# Meeting the mixed surface of ribosomal protein bS6

How does a protein cover a patch of methionine and leucine side chains when glutamates and arginines crowd its edges? Burying greasy atoms is usually favorable, but taking water away from a charge is costly unless a polar partner replaces it. That is the problem posed by the sheet of our target, the small ribosomal subunit protein bS6 from Cyanobacteriota.

Here is the target: MTTAYETMYILRPDIGEELTEQAIGKYQALLQEQGAENLEIQHRGKRRLAYEIRRFREGVYIQMNYHAAGKAVEVVERAMRISDEVIRYMTLKDPVVAAEAVAE

And here is our starting design, a 75-residue minibinder: GRVYKRELRNADGDWIPFEHRAERDDRRALIEIRGKLTEEPAAELVFRLLAKAPEWRYVDAHIDEDGTLYLEIER

All structures here are computed, and computation, not measurement, judges whether a change strengthens, weakens or preserves binding. Each round starts from the running best and is compared with it.

## The first helix and the strands beside it

We begin with R48Y, in the binder's first helix, which is predicted to bind about as tightly as the start. Arg48 forms a salt bridge with the target's Glu6 and lies across its Met8, Met90 and Leu92. Tyrosine covers the same patch and hydrogen-bonds to Glu6, apparently an even trade. The starting design stays the running best.

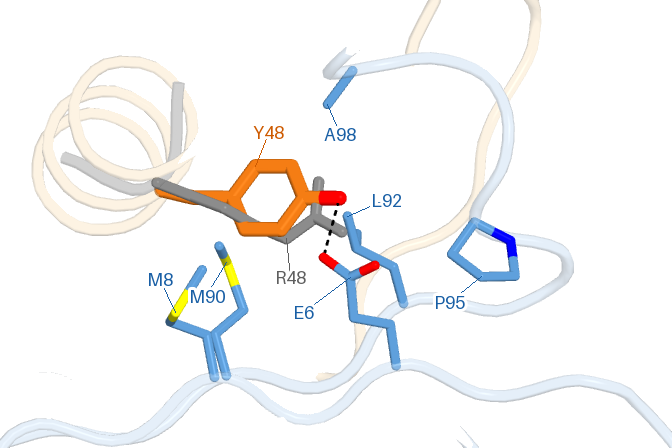
R48Y is shown with the old side chain in gray, the new one in orange, and target residues including Glu6, Met8, Met90 and Leu92 in blue. In every panel, a dashed line is a polar contact in that particular model; the text counts only contacts that most of the models share.

With W15N, on the second strand, the design is predicted to bind more weakly. The tryptophan rests against the target's Tyr5, Val73 and Thr91 through Lys93. A small polar asparagine probably cannot replace that broad surface, though the variant cannot be placed reliably.

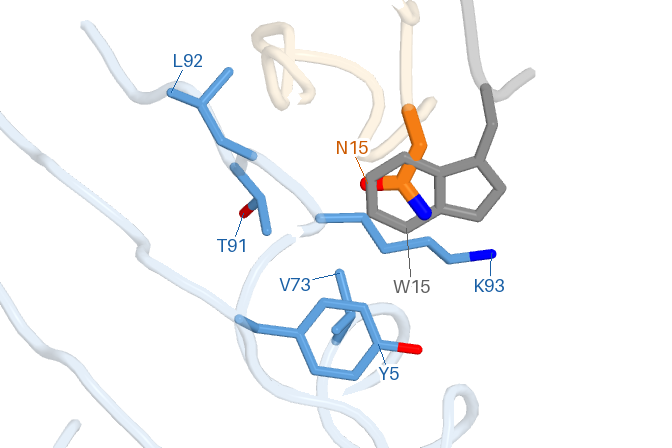
W15N, laid onto the earlier design's pose, appears with target Tyr5, Val73, Thr91, Leu92 and Lys93.

Next we take A51S and K52R together in the helix, and the pair is predicted to bind more weakly. Ala51 sits against the target's Met8 and Tyr61, while Lys52 pairs with its Glu6. The new arrangement is uncertain, and we cannot say which change is responsible.

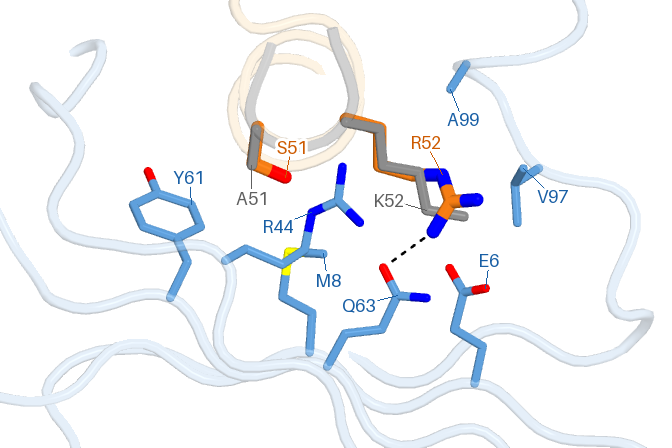
A51S and K52R appear near target Glu6, Met8, Arg44, Tyr61 and Gln63.

A51E is also predicted to bind more weakly. No dependable pose emerges, but a larger, charged side chain plausibly fits poorly where alanine's methyl group meets the target's Met8 and Tyr61.

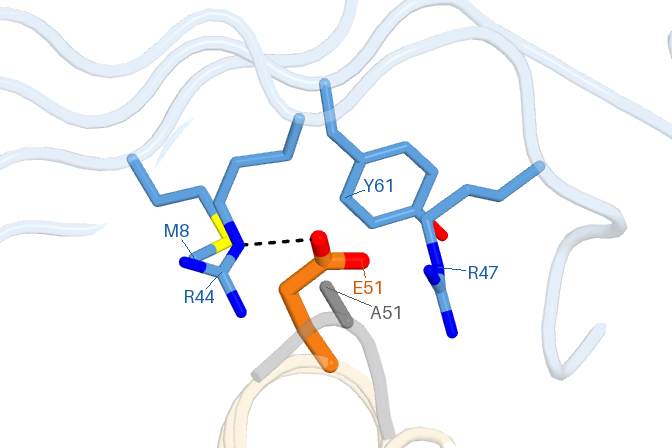
A51E is drawn with target Met8, Arg44, Arg47 and Tyr61.

On the first strand, L8I leaves predicted binding essentially unchanged. Leucine only grazes the target's Thr91 and Leu92. Isoleucine settles against Leu92, while the binder's Leu45 loses touch with target Met90. These effects may cancel, and we keep leucine.

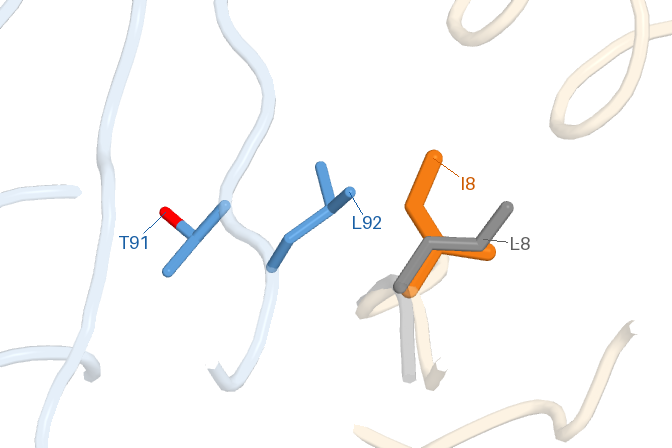
L8I is shown beside target Thr91 and Leu92.

F18D, on the second strand, gives a design predicted to bind more weakly. The phenyl ring lies against the target's Leu92, which would offer aspartate's charge no partner. That remains an inference, because the variant's placement is unresolved.

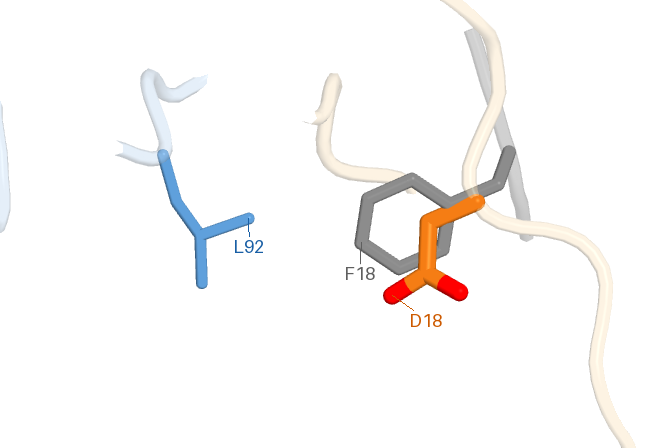
F18D is shown with target Leu92.

## Where the helix meets the target's loop and sheet

Now consider F47A in the helix, which is predicted to bind more tightly. Phe47 presses against the target's Leu49, Ala50 and Tyr51, whereas alanine hardly reaches the target. Elsewhere, the binder's Glu40 now touches target Tyr51, its Glu44 hydrogen-bonds to that tyrosine, and its His20 reaches target Ala98. Perhaps the bulky ring keeps its neighbors from settling. This variant becomes the running best.

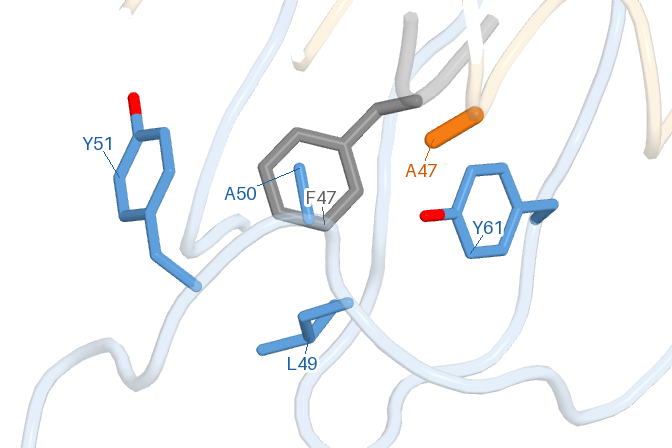
F47A appears with target Leu49, Ala50, Tyr51 and Tyr61.

We add E44K and R48Y, a helical turn apart, and the result is predicted to bind more tightly. Position 44 gives up its salt bridge to target Arg88 and its hydrogen bond to Tyr51, keeping contact with Met90. In the running best, Arg48 touches the target's Met8 and Met90 but no longer pairs with Glu6. Tyr48 covers both methionines, adds Leu92 and hydrogen-bonds to Glu6.

A ring with a polar tip seems well matched to a greasy patch with a charged rim. Still, R48Y alone makes little difference in the starting design, and E44K is never tried alone, so the credit belongs to the pair. Both are carried forward.

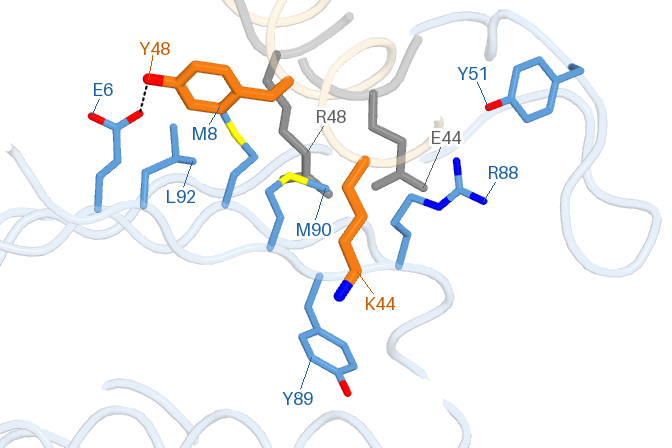
E44K and R48Y are drawn with target residues including Glu6, Met8, Tyr51, Arg88, Met90 and Leu92.

A51E returns in this new setting and is again predicted to bind more weakly. Glutamate keeps alanine's contacts and adds salt bridges to the target's Arg44 and Arg47. However, the binder's Leu50 and Tyr58 leave target Ala50, and its Leu8 leaves target Leu92. The new charge pairs apparently do not repay the lost packing.

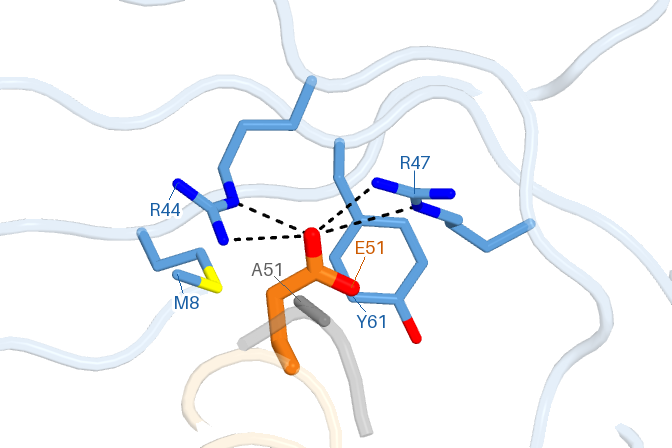
A51E is shown among target Met8, Arg44, Arg47 and Tyr61.

## Around the target's Met90 and Leu92

Changing the first strand with R6V gives a design predicted to bind more weakly. Arginine only brushes the target's Leu92 and Pro95. Valine makes fuller contact with Leu92, while the binder's Leu50 loses target Ala50. These contacts do not clearly explain the result.

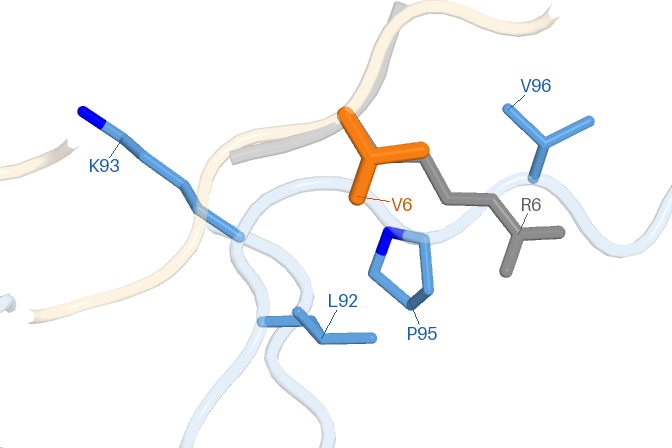
R6V appears beside target Leu92, Lys93, Pro95 and Val96.

Back on the helix, K44Y is predicted to bind far more weakly. Lysine touches just the target's Met90, while tyrosine also reaches Tyr89 and hydrogen-bonds to Arg88. Yet the binder's Leu8 and Leu50 lose their packing, so accommodating the ring may disturb the wider fit.

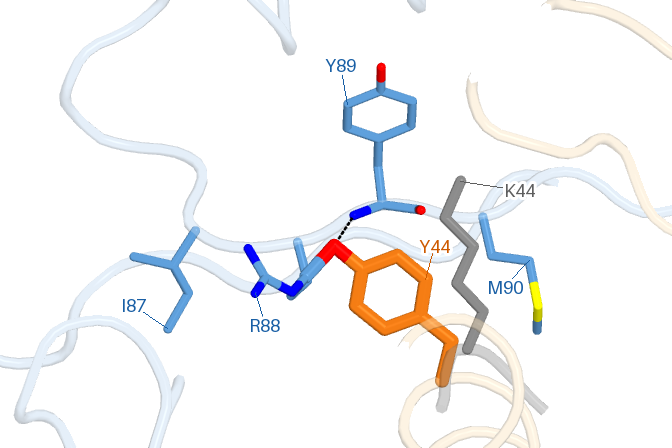
K44Y is drawn with target Ile87, Arg88, Tyr89 and Met90.

Y48F removes a hydroxyl group from the helix, and the design is predicted to bind much more weakly. The hydrogen bond to target Glu6 disappears. The ring stays on the methionines but leaves Leu92 for the target's Ile10, Tyr61, Arg88 and Tyr89. This suggests that the hydroxyl helps hold the ring in position.

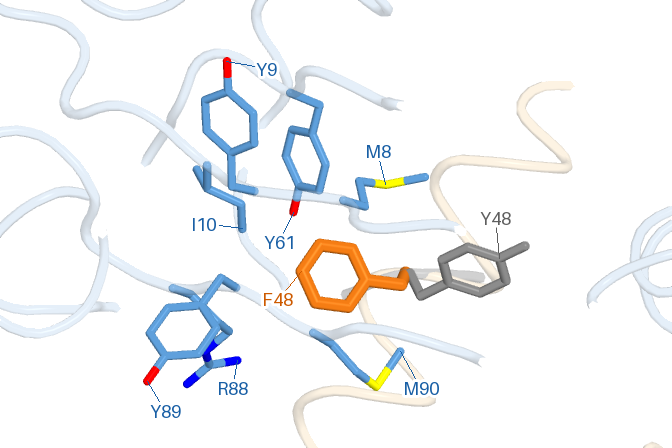
Y48F is shown with target residues including Met8, Ile10, Tyr61, Arg88 and Met90.

At the same position, Y48M is predicted to bind more weakly. Methionine still covers the target's Met8, Met90 and Leu92 but loses Glu6. Staying on the original patch may explain why it costs less than phenylalanine. We keep Tyr48.

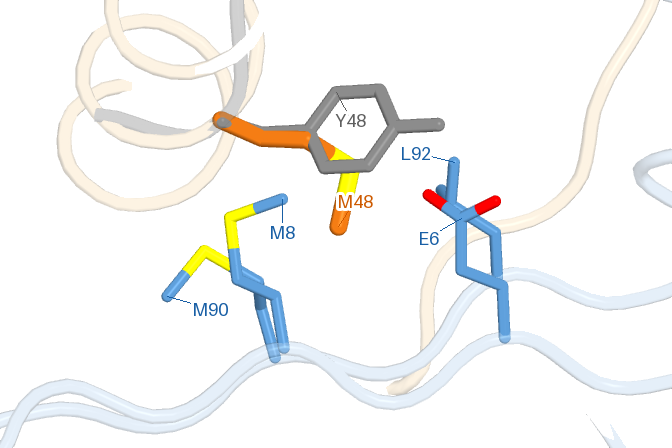
Y48M appears with target Glu6, Met8, Met90 and Leu92.

## The binder's sheet and the target's tail

This round brings D60R, on the fourth strand, which is predicted to bind more tightly. Neither side chain makes a lasting contact with the target. Elsewhere, the binder's Arg6 gains contact with target Asp94 and a salt bridge to Glu100, and the binder's His20 meets target Val96. A more positive binder may suit this acidic tail, although the contacts offer no direct explanation. Arg60 joins the running best.

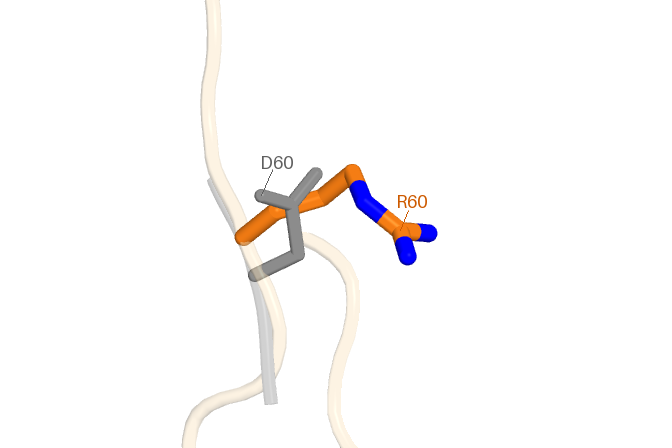
D60R is shown with no target residue close enough to draw.

With L8A in the first strand, the design is predicted to bind far more weakly. Leu8 by now rests on the target's Leu92. Alanine touches Met90 instead, and the binder's Arg6 loses its packing against target Asp94. Since isoleucine is tolerated in the starting design, hydrophobic bulk seems to be what matters here.

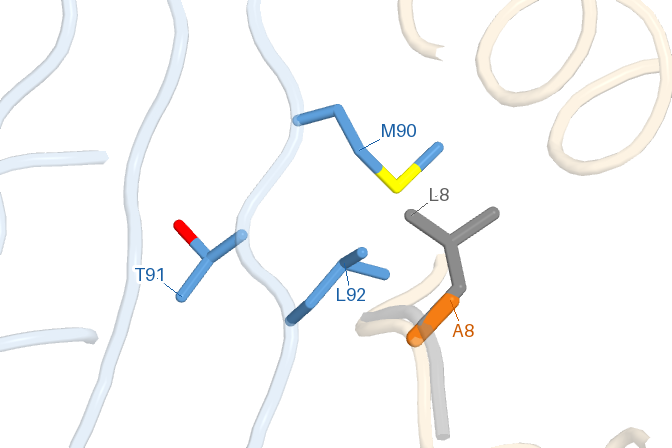
L8A is drawn beside target Met90, Thr91 and Leu92.

## The helix and its adjoining loop

We revisit Y48F with Arg60 present, and it is again predicted to bind far more weakly. Here Tyr48 hydrogen-bonds to both the target's Glu6 and the backbone of its Val96. Phenylalanine can do neither and again moves toward target Ile10 and Tyr61, supporting the idea of the hydroxyl as an anchor.

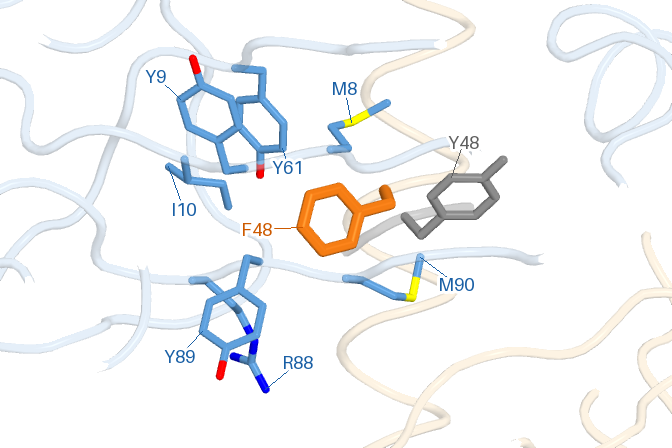
Y48F appears among target residues including Met8, Ile10, Tyr61, Tyr89 and Met90.

P54Y, in the loop after the helix, yields a design predicted to bind much more weakly. Proline scarcely meets the target's Arg47, while the tyrosine variant forms a backbone hydrogen bond with it. But the whole pose shifts, and the binder's Arg6 loses target Asp94 and Glu100. Proline's rigidity may help maintain the binder's alignment.

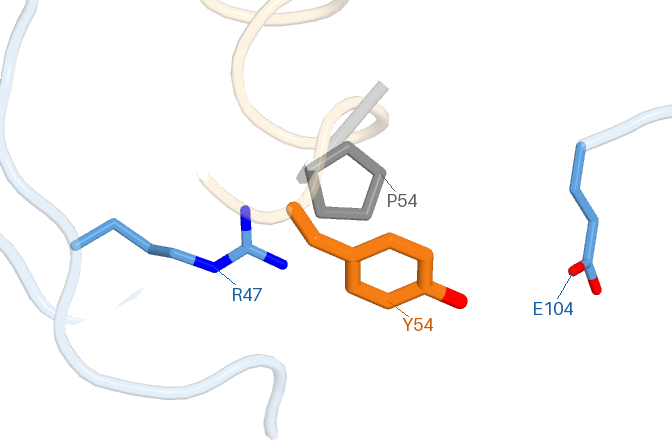
P54Y is shown with target Arg47 and Glu104.

In the helix, K44L is predicted to bind far more weakly. Leucine keeps the contact with target Met90 and adds Arg88, but the binder's Tyr4 and Arg6 lose their respective holds on target Glu100 and Asp94. As with tyrosine here, a local gain accompanies distant losses. Lysine's flexibility or its charge may be what suits the position.

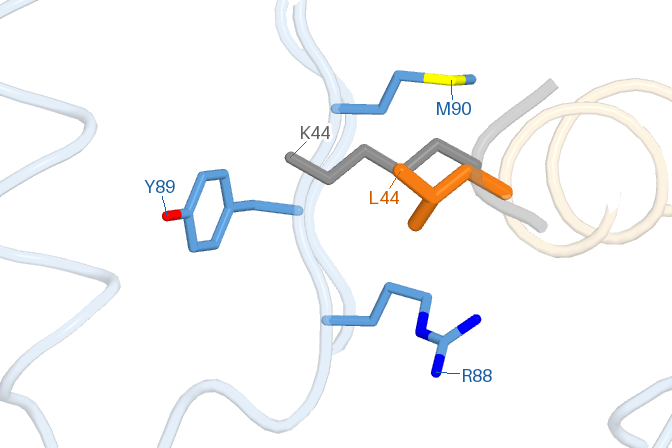
K44L is drawn with target Arg88, Tyr89 and Met90.

## The whole interface

The best design overall carries E44K, F47A, R48Y and D60R. It is predicted to bind far more tightly than the start, and its interface is modelled with confidence.

Here is its sequence: GRVYKRELRNADGDWIPFEHRAERDDRRALIEIRGKLTEEPAAKLVAYLLAKAPEWRYVRAHIDEDGTLYLEIER

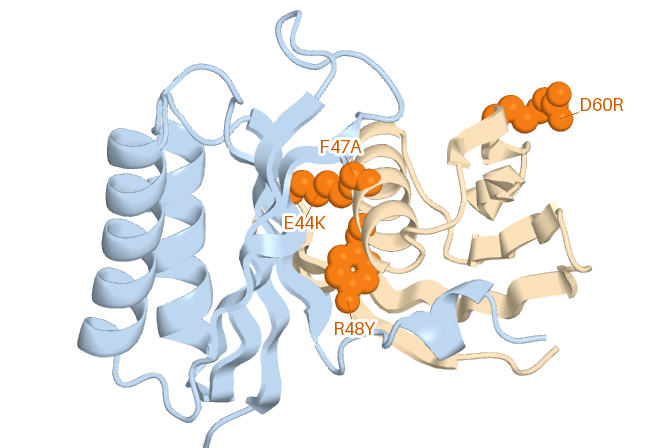
The final complex shows the target in pale blue and the binder in pale orange, with side chains that differ from the start as orange spheres.

So what does this target want? At the center, the predictions favor tyrosine at binder position 48, its ring on the target's Met8, Met90 and Leu92 and its hydroxyl toward Glu6. Along the helix, they favor lysine at 44 and small alanines at 47 and 51, followed by proline at 54. Lys52 supplies a salt bridge to target Glu6, though it is never changed alone.

On the binder's strands, they favor large hydrophobic side chains at 8, 15 and 18, gathered around target Leu92. The binder's Glu7 and Arg9, both untested, pair their backbones with that target strand and form salt bridges with target Lys93 and Glu77. Arginine is preferred at 6, facing the acidic tail, and at 60, where its effect appears indirect.

The predictions argue against putting glutamate at 51, losing the polar tip at 48, placing leucine or tyrosine at 44, or shrinking the hydrophobic residues around target Leu92. Above all, they favor side chains that preserve the fit of the whole interface, even when an alternative touches more of the target locally.